Researcher: The target is a bacterial polymerase nucleotidyl transferase domain-containing protein: MVDESIVTVVRQYLQTLVERGIPVRYGVIFGSQASGHPNTWSDIDLLVVSPRFDYERRREDVNLLWHIAARTDSRIEPIAVGQRQFEEDDSSAIIEIARREGQKIPLAD

The starting binder is a nanobody: EVQLVESGGGLVQPGRSLTLSCAASGFTFRPKGEGWYRQAPGKQRELVAAIIDDRLYYADSVKGRFTISRDNAKNSIYLQMNSLRPEDTALYYCARLYVSRYRGNEEYWGQGTQVTVSS

Modelled complex:
């Protein structure tokens, strides 16, 4: 179970991305925050799930994901993932593991 | 720039063992994730085993029979496959995911090594 302070900062991050024009559907926290033993220095491994990423992952989008992470909480390590990519089937171990063990973070409670 | 080369595949009888190797070159950083996938003819590619942030993951179909391991000094991962079955027949790929502020997420794949299990 992910600590509530982490969930709060991730929701803020995702909302900021939406305000900046990325149509985020939800985030998925995985890794040590979701299923391991986090410490003070643990990264926040986060899938940023958006239909935009199903057909194009532009440098500008990647730059924005990391820029907003740095301004919100620099522990956030964002990974851009398409909505169909996350939901249907993929070739990525990280996506499959996040699907199994991650905590989905909707934009609104 | 990043190259992944698999080796160790072959033709074996059911019940036997094989060890696959995947050597990486062209970089010195540890990936966010690395692992083994397989694809049998007419089927979708599936995850077999992975290491993500030092945690190990296995497909249910291979738990107890396959073991993934890593040798950081050789920049390599391995898949020990015991008690092989005909349904393990597939082209086995290794893959790595890197995540960074400068490049975003980048996936690298090897060309694959064939494992065939038959009498």
């Amino acid at each position: 179970m992910v600590d509530e302070s982490i969930v709060t900062v991730v929701r803020q991050y995702l909302q900021t991305l939406v305000e900046r024009g990325i149509p985020v559907r939800y985030g998925v926290i995985f890794g040590s925050q979701a299923s391991g033993h986090p410490n003070t220095w643990s990264d926040i491994d986060l899938l940023v799930v958006s239909p935009r990423f199903d057909y194009e992952r532009r440098r500008e989008d990647v730059n924005l994901l990391w820029h907003i992470a740095a301004r919100t909480d620099s522990r956030i390590e964002p990974i851009a993932v398409g909505q169909r990519q996350f939901e249907e089937d993929d070739s990525s171990a990280i996506i499959e593991i996040a699907r199994r063990e991650g905590q989905k973070i909707p934009l609104a409670d | 720039e990043v190259q992944l080369v698999e080796s160790g595949g072959g033709l074996v009888q059911p019940g036997r063992s094989l060890t696959l190797s995947c050597a990486a070159s062209g970089f010195t950083f540890r990936p966010k994730g690395e692992g083994w996938y397989r694809q049998a003819p007419g089927k979708q590619r599936e995850l077999v085993a992975a290491i993500i942030d030092d945690r190990l993951y296995y497909a249910d179909s291979v738990k107890g029979r396959f073991t993934i391991s890593r040798d950081n000094a050789k920049n390599s991962i391995y898949l020990q496959m015991n008690s092989l079955r005909p349904e393990d027949t597939a082209l086995y790929y290794c893959a790595r995911l890197y995540v960074s502020r400068y490049r975003g997420n980048e996936e690298y794949w090897g060309q694959g090594t064939q494992v065939t299990v038959s009498s």

How does it sit?

Modeller: Numbered sequentially along each chain, the binder's Y37, L47, I52, Y57 and L97 gather around the target's S91–S92 loop and the helix beginning at A93. Binder K32 forms salt bridges with target D45 and E77, while CDR3 reaches target W66 and I79. These structures and all the binding outcomes are computer predictions, not measurements.

Researcher: In CDR3, binder L97 rests against target I94. What is the expected affinity change for L97E?

Modeller: A large increase, and this mutant becomes the baseline. The glutamate hydrogen-bonds to target S92 and the backbone of A93 and I94, although some contacts with target W66 disappear. It probably caps the helix, whose first turn offers free backbone NH groups to a carboxylate.

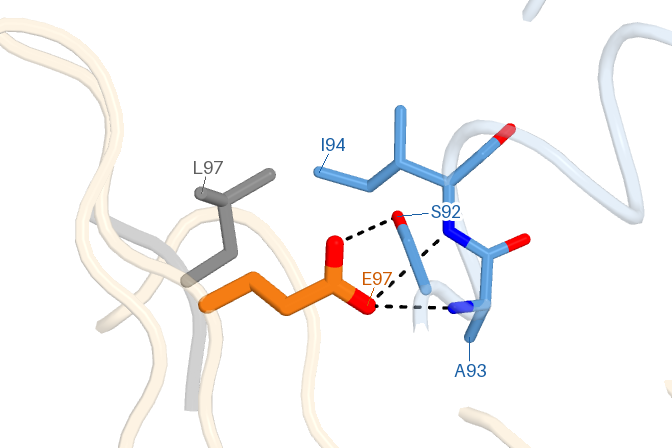
L97E beside target S92, A93 and I94, with the old side chain gray, the new one orange and target residues blue. The close-ups each come from a single predicted structure, whose polar contacts are dashed; the text counts only contacts that most of the models share.

Researcher: Binder R103, in CDR3, only grazes target R59. Is R103D worth synthesizing for tighter binding?

Modeller: Probably not; predicted binding looks unchanged, so the baseline stays. The aspartate finds no stable partner, which may be why reversing the charge achieves so little.

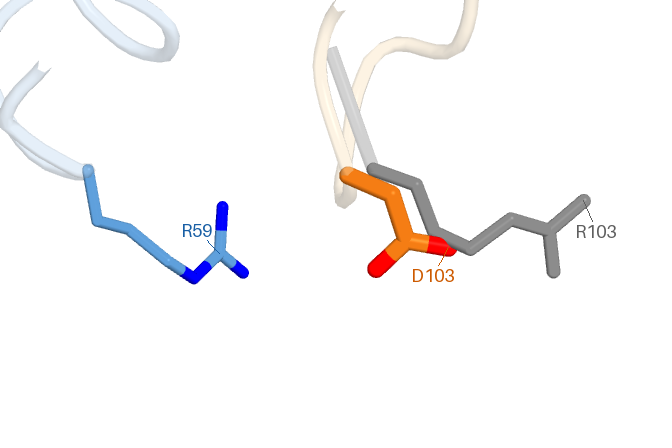
R103D with target R59.

Researcher: In CDR2, binder D53 lies near another acid, target D45. Does D53L impair binding?

Modeller: Yes, predicted binding is impaired, and the edit is dropped. Leucine lies against target F30 and D45. Any relief from repulsion may be outweighed by crowding a charged group with a greasy one.

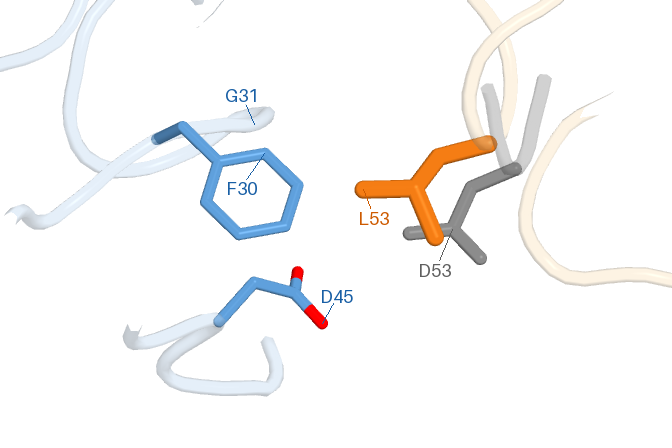
D53L with target F30, G31 and D45.

Researcher: Also in CDR2, A50 brushes target A93, and R55 hydrogen-bonds to target S35. How do A50M and R55A together alter the interaction?

Modeller: The modelled interaction is greatly diminished, so neither is kept. Methionine meets target A93 and I97, while alanine touches target G31 and gives up the S35 bond. That loss or the methionine's bulk could be responsible.

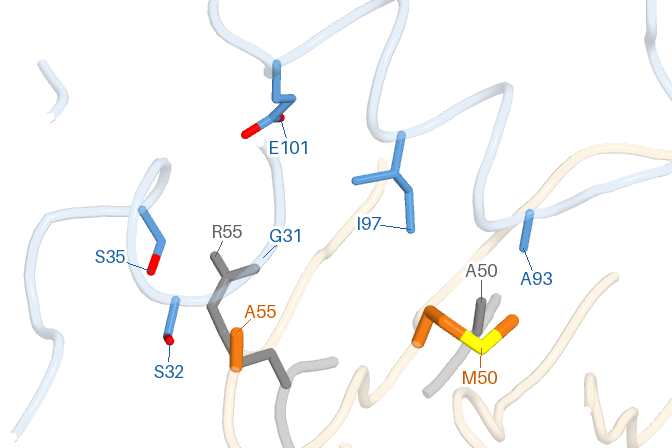
A50M and R55A with target G31, S35, A93 and I97.

Researcher: In CDR3, R101 leans on target W66, and N105 hydrogen-bonds to the backbone of target A80. R101K with N105L: gain, loss, or wash?

Modeller: A predicted gain, and both edits enter the baseline. Lysine keeps the W66 contact, leucine meets target I95, and binder E107 picks up a hydrogen bond to target S91. The new hydrophobic contact is a plausible cause, though this mutant alone cannot separate the edits.

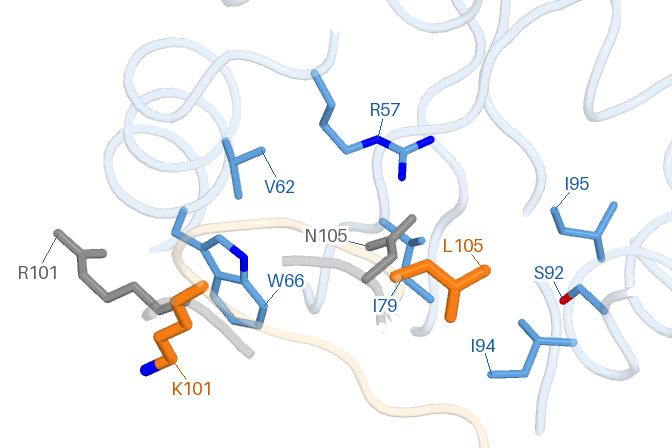
R101K and N105L with target W66, I79 and I95.

Researcher: Binder E107, in CDR3, makes that bond to target S91 but sits near the target's acidic D89. Does E107T hurt binding?

Modeller: No, computed binding is essentially unchanged, and E107 stays. Threonine hardly reaches S91. Losing a hydrogen bond and shedding a repulsion may roughly cancel.

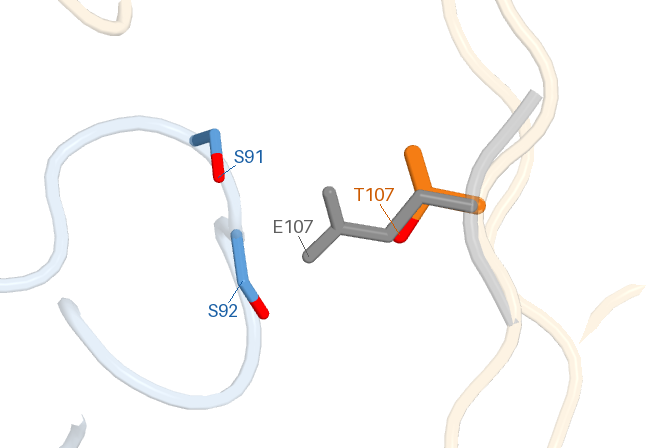
E107T with target S91 and S92.

Researcher: What affinity change is expected for E107Q, replacing the same glutamate beside target S91 and D89?

Modeller: None to speak of, so the baseline holds. Glutamine bonds to the S91 backbone without carrying a charge, which suggests that the repulsion from D89 costs little.

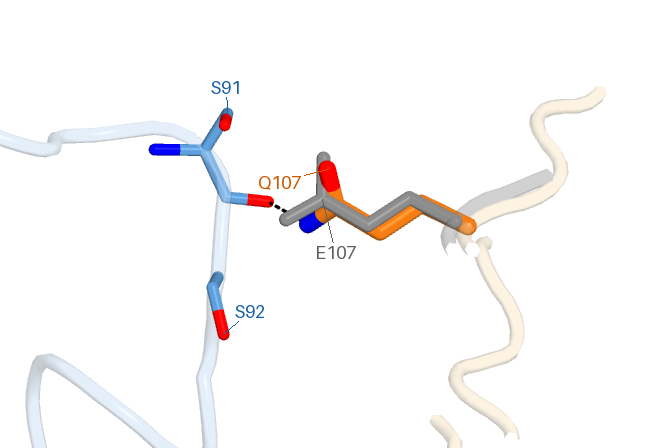
E107Q with target S91 and S92.

Researcher: Binder K101 lies against target W66. Is the reversion K101R worth making for tighter binding?

Modeller: Probably not; modelled binding looks the same, and lysine stays. Arginine touches W66 too. Since undoing this edit makes little difference, the earlier gain probably belongs to N105L.

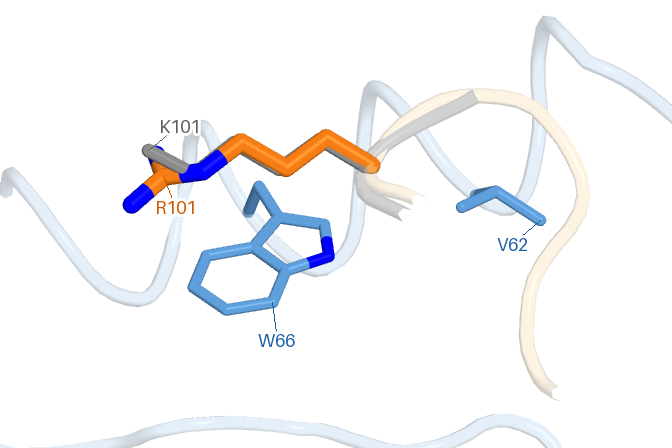
K101R with target V62 and W66.

Researcher: Binder E97 hydrogen-bonds to target S92 and the backbone of A93 and I94. Does E97A impair binding?

Modeller: Yes, binding is predicted to weaken, so E97 remains. Alanine still touches target I94 but makes none of those bonds, supporting the idea that this site rewards a helix-capping group.

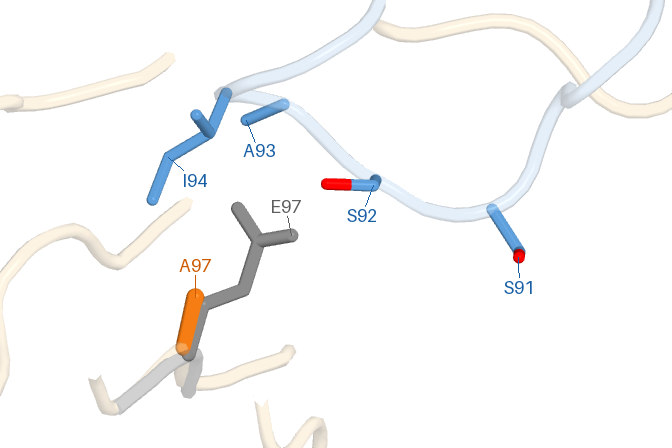
E97A with target S92, A93 and I94.

Researcher: In CDR2, binder I52 nestles against target A93, I94 and I97. How does I52P alter the interaction?

Modeller: The computed interaction is sharply diminished, and the mutant is set aside. Of those three partners, proline keeps only I97. It probably covers too little of this hydrophobic helix face, and may also strain the binder's backbone.

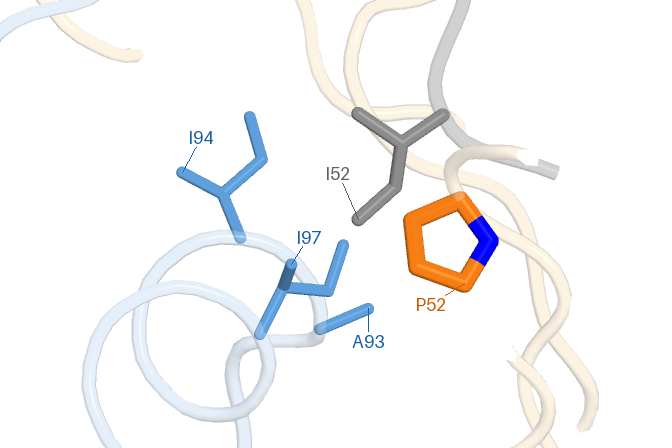
I52P with target A93, I94 and I97.

Researcher: In CDR1, K32 pairs with target D45 and touches target I94; in CDR2, Y58 skims target R100. K32Y with Y58D: gain, loss, or wash?

Modeller: A large predicted loss, so neither carries forward. The new tyrosine contacts target F30 and I94 and hydrogen-bonds to D45, while the new aspartate scarcely reaches R100. The missing salt bridge is a likely cause, but Y58D could contribute.

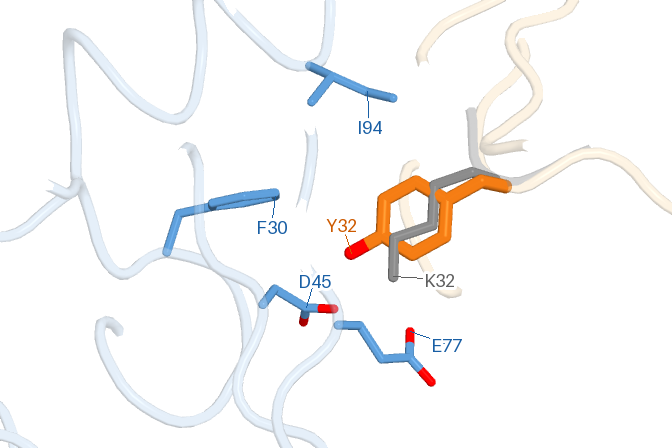
K32Y with target F30, D45, E77 and I94.

Researcher: Binder E97 bonds to the start of the target helix, and binder L105 touches target I95. Does E97P with L105I hurt binding?

Modeller: Yes, it hurts predicted binding badly, and both are discarded. Proline sits against target A93 and I94 without hydrogen bonds, and isoleucine touches target I79, I94 and I95. Losing the cap would fit the E97A result, though neither edit is isolated here.

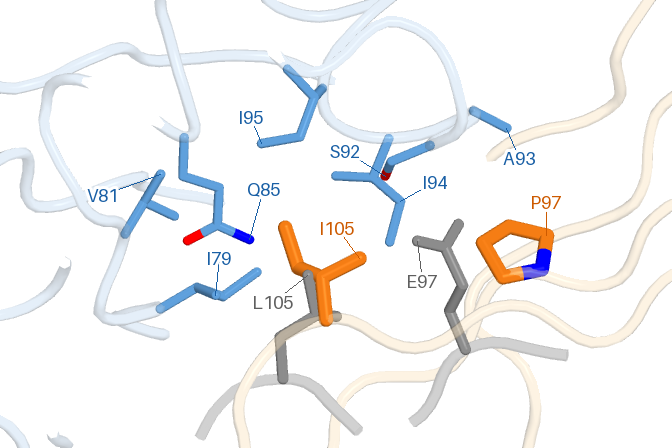
E97P and L105I with target I79, S92, A93, I94 and I95.

Researcher: Binder G33, in CDR1, has only a glancing contact with target I94. What is the expected affinity change for G33Y?

Modeller: A large decrease, so glycine stays. Tyrosine presses on target A93 and I94, while binder I52 loses A93 and binder E107 loses its bond to target S91. The ring probably wedges into a tight space and disturbs the surrounding fit.

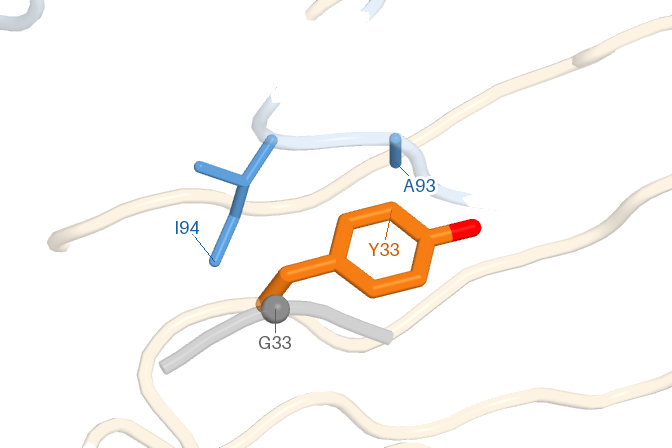
G33Y with target A93 and I94.

Researcher: Binder I52 covers target A93, I94 and I97, and binder E107 bonds to target S91. Is I52W with E107H worth synthesizing for tighter binding?

Modeller: No, it is predicted to bind far worse, and the baseline stands. Tryptophan loses A93 and spreads to target F30, G31 and D45, while histidine rests on target S92. Other edits at binder position 107 are tolerated, so tryptophan's bulk is the likelier, though unproven, cause.

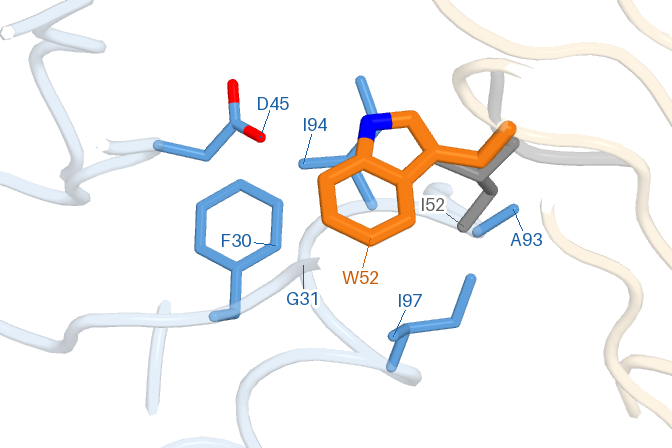
I52W with target F30, G31, D45, A93, I94 and I97.

Researcher: Binder K101 contacts target W66. Does K101Q impair binding?

Modeller: No; modelled binding is left intact, and the baseline keeps lysine. Glutamine also lies on W66, so a fairly long side chain seems sufficient, with or without positive charge.

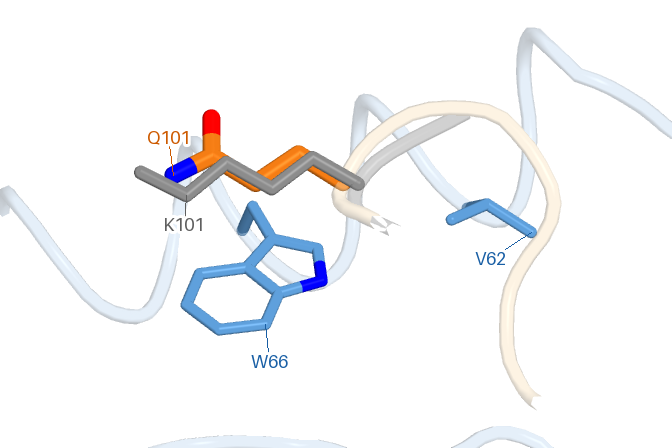
K101Q with target V62 and W66.

Researcher: How does I52F alter the interaction, replacing the binder isoleucine that sits on target A93, I94 and I97?

Modeller: The predicted interaction is greatly diminished, so isoleucine stays. Like tryptophan, phenylalanine gives up A93 and reaches target F30, G31 and D45. Taken with proline, this suggests that fitting the helix face matters more than touching extra residues.

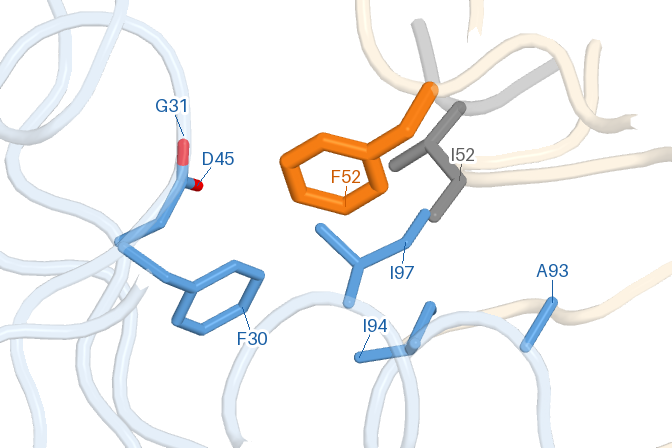
I52F with target F30, G31, D45, A93, I94 and I97.

Researcher: Binder K32 has its salt bridge to target D45, and binder L105 meets target I95. K32V with L105D: gain, loss, or wash?

Modeller: A large computed loss, and neither is kept. The prediction settles on no reliable placement, so there are no contacts to explain it. Removing a salt bridge and putting an acid beside a hydrophobic patch could each be costly.

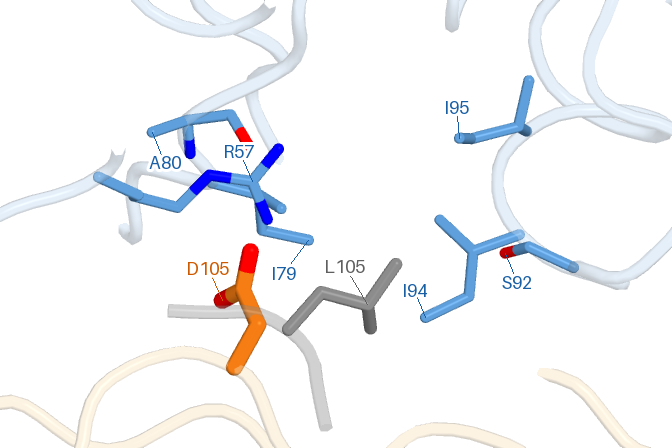
L105D with target I79, I94 and I95.

Researcher: Which design comes out best overall?

Modeller: The one carrying L97E, R101K and N105L, predicted to bind far better than the start, with a confidently modelled interface: EVQLVESGGGLVQPGRSLTLSCAASGFTFRPKGEGWYRQAPGKQRELVAAIIDDRLYYADSVKGRFTISRDNAKNSIYLQMNSLRPEDTALYYCAREYVSKYRGLEEYWGQGTQVTVSS

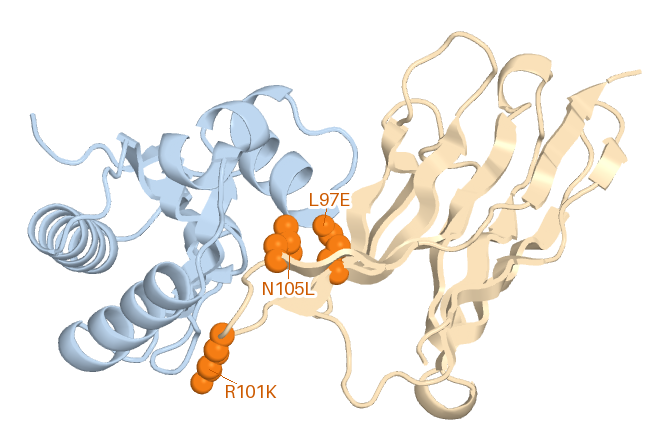
The final complex, with the target pale blue, the binder pale orange and the side chains changed by L97E, R101K and N105L as orange spheres.

Researcher: What does this target want from a binder?

Modeller: The predictions favor a close fit around the helix starting at target A93. On the binder, that means glutamate at 97 to hydrogen-bond with the helix's first turn, isoleucine at 52 against its hydrophobic face, leucine at 105 beside target I95, and glycine at 33, where room seems scarce. They also favor keeping binder K32 for target D45 and binder R55 for target S35, though that evidence comes from paired edits.

Binder positions 101, 103 and 107 tolerate the replacements tried, without predicted benefit. The edits to avoid are those that strip the hydrogen bonds from 97, put proline or an aromatic ring at 52, crowd 33 with tyrosine, or trade the aspartate at 53 for leucine.